Substitutions in a nanobody directed at an NADPH-dependent FMN reductase

The target is an NADPH-dependent FMN reductase from Bacillales.

Target sequence: MTDILLISGSPSAFSRSDIVLSYIGMLLEESGRSFDIVSVRDFPAEVLAQGLFQHQSISEFSKKVAEAEKIVIASPVYKASYTGVLKALLDLLPQEAFLDKPLLPVAVGGTVFHLLSIEYSFKPLFSSLGCTSILKGVYAVDSQIHKVDGITDSALAERISGEVNKLLSV

Starting nanobody, numbered sequentially along the chain: DVQLVESGGGLVQPGGSLRLSCAASESIKGILLLAWYRQGPGEQRELVAVINYKDVTEYADSVKGRFTISRDNAKNMVYLLMSNLRPEDTAVYYCNRQVNGPWGQGTQVTVSS

Backbone model:
Amino acid sequence: MTDILLISGSPSAFSRSDIVLSYIGMLLEESGRSFDIVSVRDFPAEVLAQGLFQHQSISEFSKKVAEAEKIVIASPVYKASYTGVLKALLDLLPQEAFLDKPLLPVAVGGTVFHLLSIEYSFKPLFSSLGCTSILKGVYAVDSQIHKVDGITDSALAERISGEVNKLLSV
Amino acid sequence: DVQLVESGGGLVQPGGSLRLSCAASESIKGILLLAWYRQGPGEQRELVAVINYKDVTEYADSVKGRFTISRDNAKNMVYLLMSNLRPEDTAVYYCNRQVNGPWGQGTQVTVSS
């Protein structure tokens, strides 16, 4: 049984949203919590593009979701929303895949004008998968995350820590 | 906190090879991203190579095809194999987990004819 499953919605292997996920992984390690990691990049492109529900990679992903007690999902903001490739992956999960699993959404965008993407895009998607315990989440702007120095904004680091602590206490 | 210690630098002729090592004080198995960086004299630190938890890699254009990043979770090591070295590769090389944190002392690579 995996305690927490981290899901990366980034089509790029080295995105700022992955830096936030890596930071969350560090916080989970410091709290003595186990976790596993899945990325949209772990799946063959044809599986996602053709919706191959019965492919072995999807069976394995569904099992990891089922075994996780808590979920963290991070995505860059594309067109005021999560990435299309994240949607393509989550479309292949069974109904109610997130039932009874507290979930922390993380969004990283280029502008503060998309900060409502969590409320108006991310959370409706997760609710459709049965999630009833969706945390407020973290919206970060690209400038708060440096590709060399990491998370350079202390207010952002505190918001991430606060949300992770809430996730761990539910 | 995971401490990362770089080693393996040295003086090498153009066209030569070196393997840099990064020893972690704790398990790296669950670390999402590990990276090598370099900083030349008077230059800003730049990302050279990144490896994720599934061994997917990405490289700076200036080193693509010549450098290979790898990780060994059993030994808690990250490596950078540098081939066909050029004078412009001269720098102090650092490894880090691409999130934040203190930088180590690095390891000096000098490529000189």
């Amino acid at each position: 049984m995996t305690d927490i499953l981290l899901i990366s919605g980034s089509p790029s292997a080295f995105s700022r949203s992955d830096i936030v996920l890596s930071y969350i992984g560090m916080l989970l390690e410091e709290s003595g919590r186990s976790f596993d990691i899945v990325s949209v990049r772990d799946f063959p492109a044809e599986v996602l593009a053709q919706g191959l529900f019965q492919h072995q990679s999807i069976s394995e992903f569904s099992k990891k979701v089922a075994e996780a007690e808590k979920i963290v999902i991070a995505s860059p903001v594309y067109k005021a929303s999560y990435t299309g490739v994240l949607k393509a992956l989550l479309d292949l999960l069974p109904q109610e895949a997130f039932l009874d699993k507290p979930l922390l959404p993380v969004a990283v965008g280029g502008t503060v004008f998309h900060l409502l993407s969590i409320e108006y895009s991310f959370k409706p998607l997760f609710s459709s998968l049965g999630c009833t315990s969706i945390l407020k989440g973290v919206y970060a702007v690209d400038s708060q995350i440096h590709k060399v120095d990491g998370i350079t904004d202390s207010a952002l680091a505190e918001r991430i820590s606060g949300e992770v602590n809430k996730l761990l206490s539910v | 906190d995971v401490q990362l210690v770089e080693s393996g630098g040295g003086l090498v002729q153009p066209g030569g090879s070196l393997r840099l090592s990064c020893a972690a004080s704790e398990s790296i198995k669950g670390i999402l991203l590990l990276a090598w960086y370099r900083q030349g004299p008077g230059e800003q630190r730049e990302l050279v190579a990144v490896i994720n938890y599934k061994d997917v890699t990405e490289y700076a254009d200036s080193v693509k095809g010549r450098f290979t990043i790898s990780r060994d979770n059993a030994k808690n090591m990250v490596y950078l194999l540098m081939s066909n070295l050029r004078p412009e590769d001269t720098a102090v090389y650092y490894c880090n987990r691409q999130v934040n944190g203190p930088w180590g002392q690095g390891t000096q690579v000098t490529v000189s004819s």

All structures and binding outcomes described here are computed predictions, not measurements.

1. The first variant combines L32F in the binder's CDR1 with Y53K and E58R in CDR2, and it underperforms the starting design in silico. Originally, L32 rests against target L21, S22 and I37, and E58 against target F14. Binder Y53 touches target I37 and hydrogen-bonds to D42 and the backbone of I37 and S39. The variant cannot be placed reliably on the target, so no single substitution can be blamed. The starting design remains the current lead.

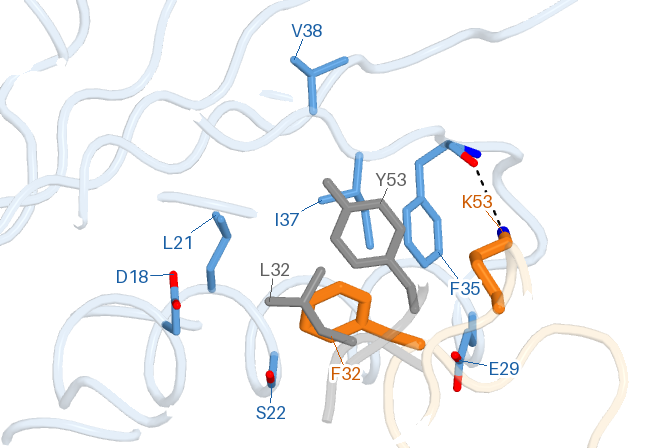
L32F and Y53K near target L21, S22 and I37, with old side chains in gray, new ones in orange and target residues in blue. Each close-up shows one of several predicted models, with close polar atoms joined by dashes; only those that persist from model to model count as bonds in the text.

2. Y53E alone leaves the prediction essentially unchanged, and the current lead stands. Glutamate keeps the contact with target I37 but gives up the tyrosine's hydrogen bonds and brings a negative charge close to target D42, while binder L33 now reaches target S22. The tyrosine's hydrogen bonds therefore appear dispensable in this setting.

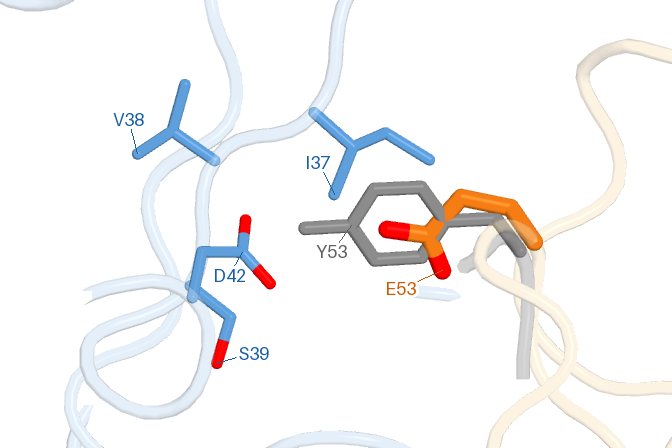
Y53E beside target I37, S39 and D42.

3. V50Y, in CDR2, performs on a par with the current lead in silico and is not retained. Valine and tyrosine both lie against target F14, and elsewhere binder V99 picks up target M26. There seems to be room for an aromatic ring at position 50, but no evident advantage over a small hydrophobic side chain.

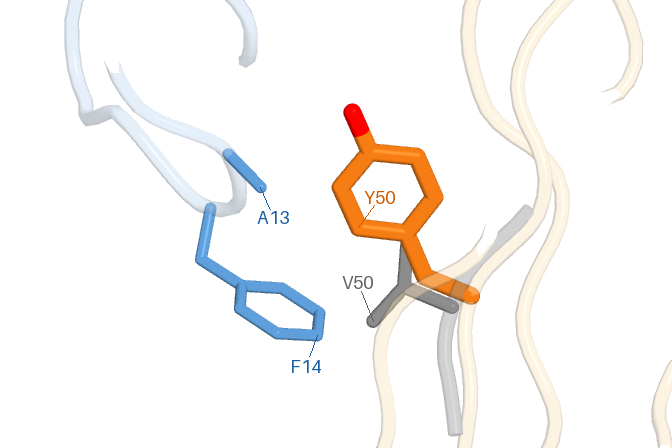
V50Y beside target A13 and F14.

4. Combining L32K, L33V and Y53K produces a large predicted loss. In the current lead, L32 and Y53 share target I37, while L33 covers target F14, D18 and I19. No dependable binding geometry emerges for the variant. Burying a lysine near the hydrophobic target residues L21 and I37 could be costly, and valine may be too short at position 33, but these effects cannot be separated.

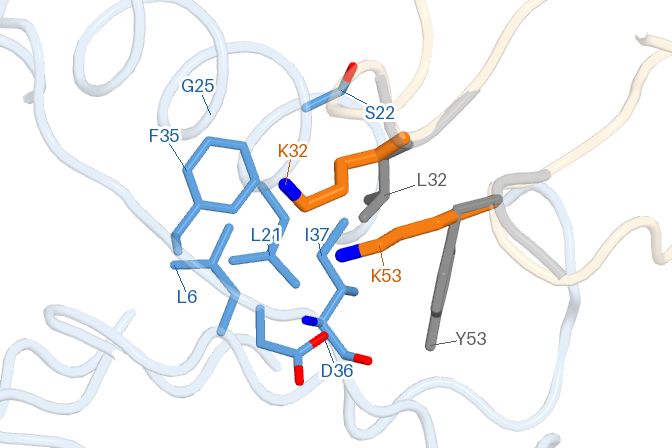
L32K and Y53K laid onto the earlier design's pose, near target L21, S22 and I37.

5. V50K and Y53M, together with Q98D in CDR3, underperform in silico. They replace the valine next to target F14, the tyrosine on target I37, and a glutamine that touches target I19 and hydrogen-bonds to the backbone of K147. The modelled placement is too uncertain to yield new contacts. A charge beside the ring of target F14 is one possible liability, though it is never tested alone at position 50.

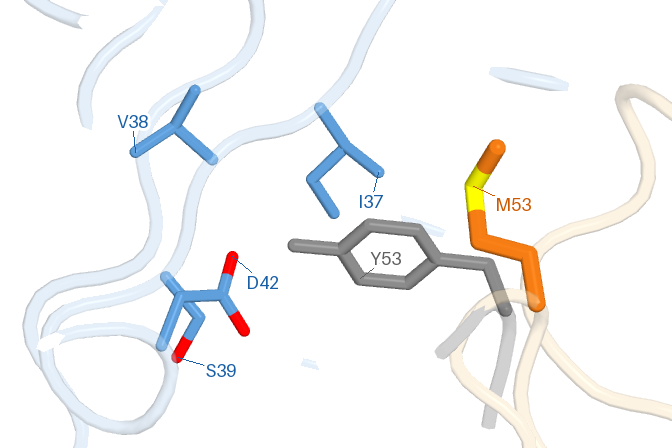
Y53M near target I37, S39 and D42.

6. The single substitution E58I brings a predicted loss. Glutamate lies against target F14, whereas the isoleucine variant has no well-defined pose. A hydrophobic residue might seem the more natural partner for phenylalanine, and the contacts do not explain the result. Position 58 may be exposed enough to favor a flexible side chain with a polar tip.

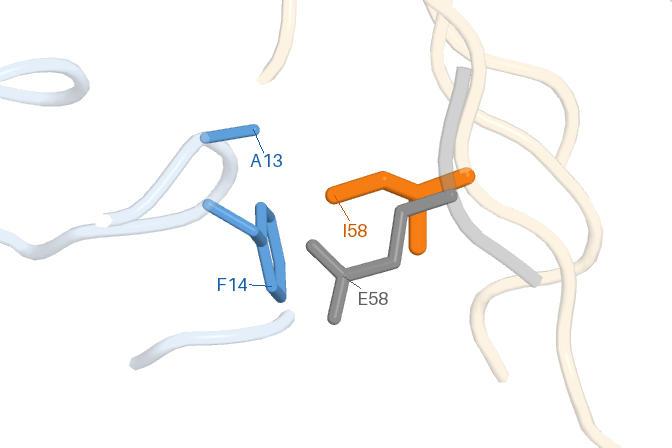
E58I near target A13 and F14.

7. With L32I and L33F in CDR1 and V56D in CDR2, the variant outperforms the starting design in silico and becomes the current lead. I32 preserves the contacts with target L21, S22 and I37, and F33 those with target F14, D18 and I19. Where V56 only grazes the target, D56 settles against its A13 and F14 and forms a salt bridge with R41. Binder framework residue Y37 also gains a hydrogen bond to the backbone of target V148. Charge pairing and a broader aromatic surface plausibly both help, and all three substitutions are carried forward.

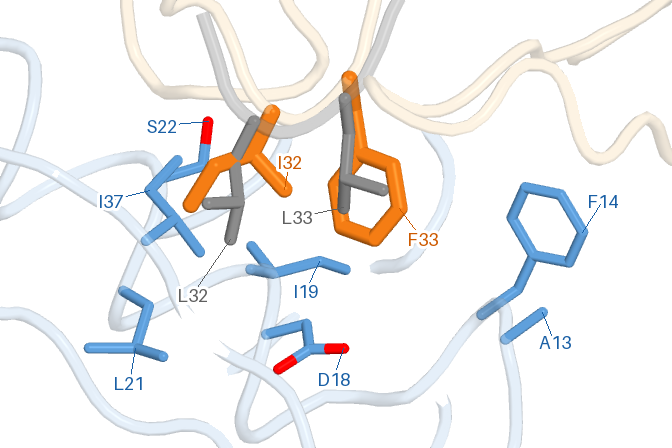
L33F and L32I among target F14, D18, I19, L21, S22 and I37.

8. F33Y, D56G and the CDR3 substitution R97Y give a predicted loss against the new lead. Y33 hydrogen-bonds to target D18 but leaves F14 and I19, and G56 makes no stable contact. Y97 still touches target M26 but lacks arginine's salt bridge to target E29. The binder shifts, gaining contacts through R45, L47 and Y53 while Y37 and Q98 lose their hydrogen bonds to the target backbone. The missing salt bridges and the disturbed packing at position 33 are all plausible causes.

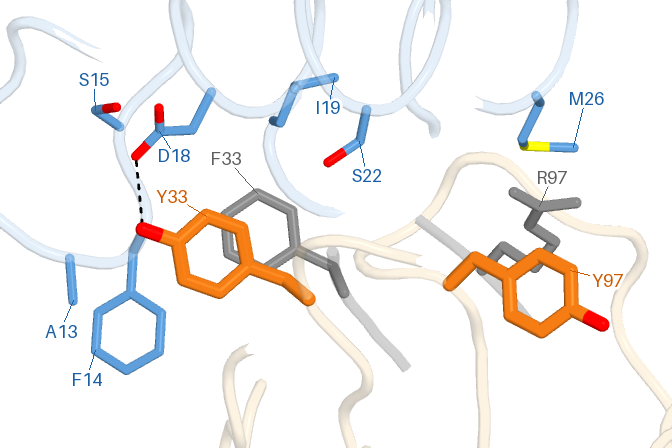
F33Y and R97Y with target F14, D18, I19 and M26.

9. A variant bearing V50F, D56N and V99F underperforms in silico. F50 stays on target F14, and in CDR3 F99 keeps target S22 but exchanges Y23 for I19 and G150. Neutral N56 no longer holds target A13, F14 or R41. Binder F33 also slips off target I19, and the hydrogen bonds from binder Y37 and Q98 disappear again. The result is consistent with a useful charge at position 56, although added bulk at 99 could also be responsible.

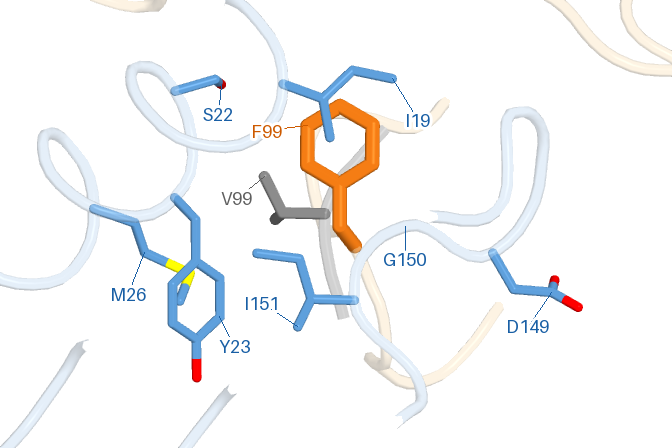
V99F among target I19, S22, Y23 and G150.

10. I51L, in CDR2, results in a predicted loss. Either side chain only brushes target F14, and the sole new contact is between binder F33 and target S22. This does not account for the outcome; isoleucine may instead support the shape of the loop from within the nanobody.

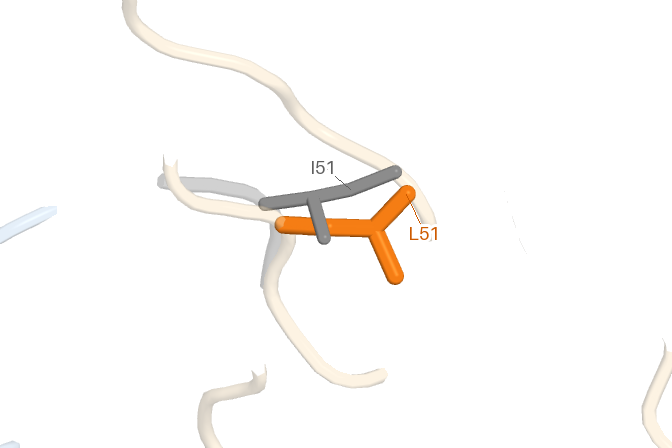
I51L, with no target residue near enough to be drawn.

11. At the neighboring position, N52P underperforms by a wide margin in silico. Asparagine skirts target A13, F14 and R41, and proline remains only marginally in touch with A13. Binder D56 loses its packing against target F14, although binder F33, L47 and Y53 add contacts. Proline restricts the backbone and removes an amide hydrogen, so it may distort the loop that presents D56.

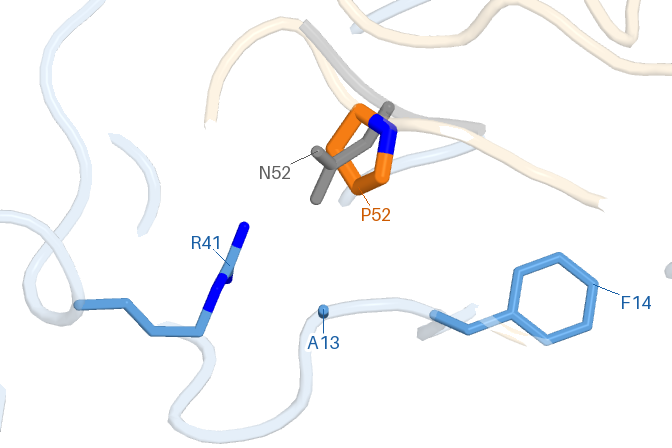
N52P near target A13, F14 and R41.

12. G30N, in CDR1, yields a large predicted gain and joins the current lead. Glycine scarcely reaches target F35 and I37, whereas asparagine packs against both and hydrogen-bonds to the F35 backbone. Its amide appears well suited to an accessible backbone group on this target strand. Further away, binder L47 meets target V148, binder N52 hydrogen-bonds to the backbone of target A13, and binder K54 forms a salt bridge with target D42. Together these seem to outweigh the loss of binder Q98's contact with target I19 and binder N100's hydrogen bond to the target I151 backbone.

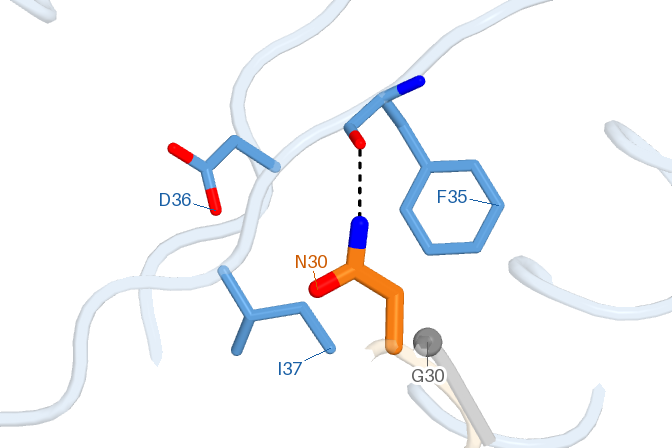
G30N beside target F35, D36 and I37.

13. Made on this lead, F33M registers a predicted loss. Methionine touches target F14, D18 and I19 just as phenylalanine does, but binder N30 loses target I37 and binder V99 loses target M26. Binder N52 trades its hydrogen bond to target A13 for contact with F14, and binder N100 regains its bond to target I151. A rigid ring may seat the surrounding interface better than a flexible chain does.

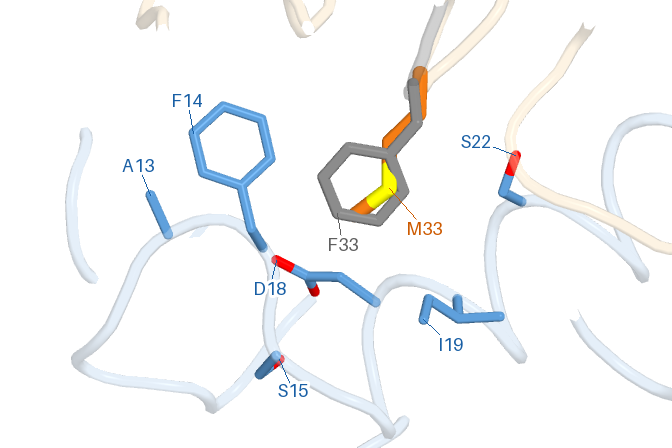
F33M among target F14, D18 and I19.

14. F33L restores the starting residue and underperforms the current lead in silico. Leucine retains target F14 and I19 but contacts S22 in place of D18. Binder Y53 recovers hydrogen bonds to target S39 and D42, while the binder's L47, N52 and K54 lose the interactions that arrived with G30N. Because this reversion isolates position 33, it suggests that phenylalanine contributes to the predicted gain of variant 7.

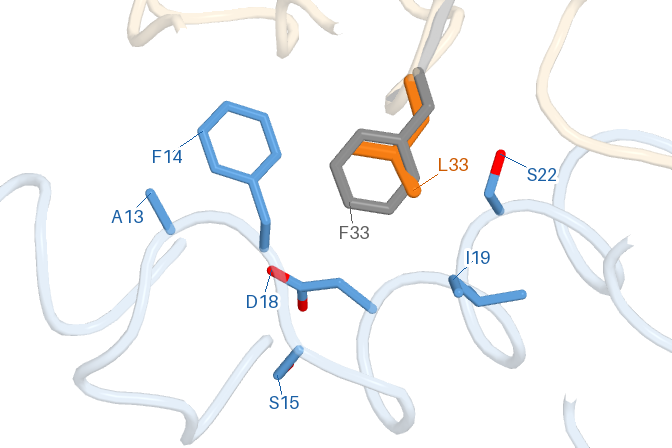
F33L among target F14, D18, I19 and S22.

15. I31H, in CDR1, causes a large predicted loss, and the current lead is kept. Both residues make only glancing contact with target E29. Binder K54 goes from a salt bridge to simple packing with target D42, while binder Y53 gains hydrogen bonds to target S39 and D42. These changes hardly explain so large an effect. Isoleucine may anchor CDR1 in a way that the more polar histidine cannot.

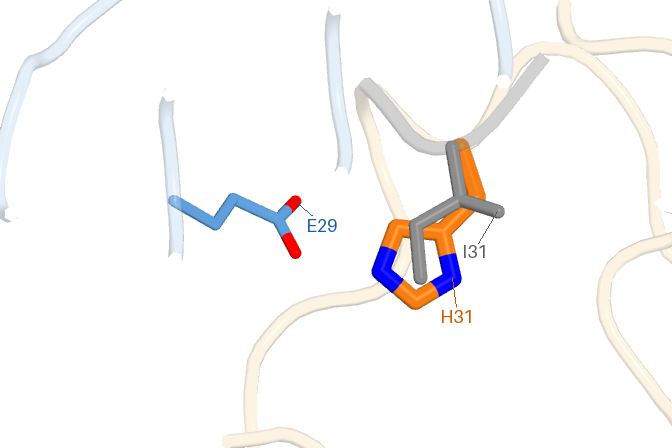
I31H near target E29.

The best design overall is variant 12, which carries G30N, L32I, L33F and V56D. It far outperforms the starting nanobody in silico, and its interface is predicted with confidence.

Final sequence: DVQLVESGGGLVQPGGSLRLSCAASESIKNIIFLAWYRQGPGEQRELVAVINYKDDTEYADSVKGRFTISRDNAKNMVYLLMSNLRPEDTAVYYCNRQVNGPWGQGTQVTVSS

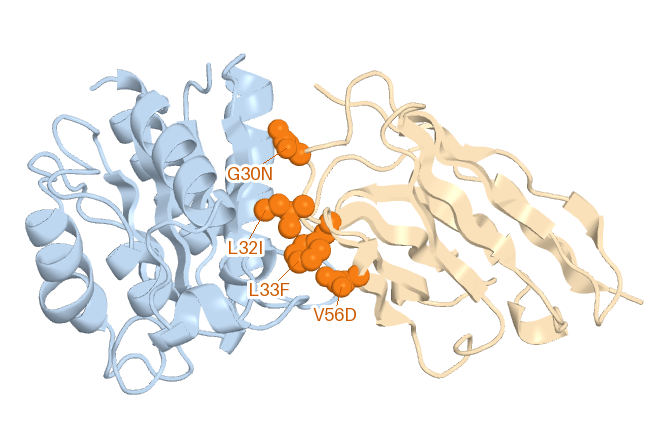
The final complex, with the target in pale blue, the binder in pale orange and the side chains that differ from the start as orange spheres.

Against this target, the predictions favor a hydrophobic center bordered by specific polar contacts. In the binder's CDR1, this means asparagine at 30 to reach the backbone of target F35, an aliphatic residue at 32 against target L21 and I37, and phenylalanine at 33 over target F14, D18 and I19. The preferences at 30 and 33 have the firmest support, since single substitutions test them.

Around that center, the favored design pairs binder D56, K54 and R97 with the oppositely charged target residues R41, D42 and E29, respectively. Binder V50 and E58 flank target F14, binder V99 lies along the target helix at S22, Y23 and M26, and binder Y37, L47, Q98 and N100 engage the target loop from K147 to D149. In the starting background, binder position 50 tolerates tyrosine and position 53 glutamate.

The predictions disfavor leucine or methionine at binder position 33, isoleucine at 58, and the tested combinations that introduce lysine at 32, 50 or 53 or remove D56. They also favor keeping binder I31, I51 and N52, where the substitutions tried bring predicted losses even though the replaced residues make little direct contact with the target.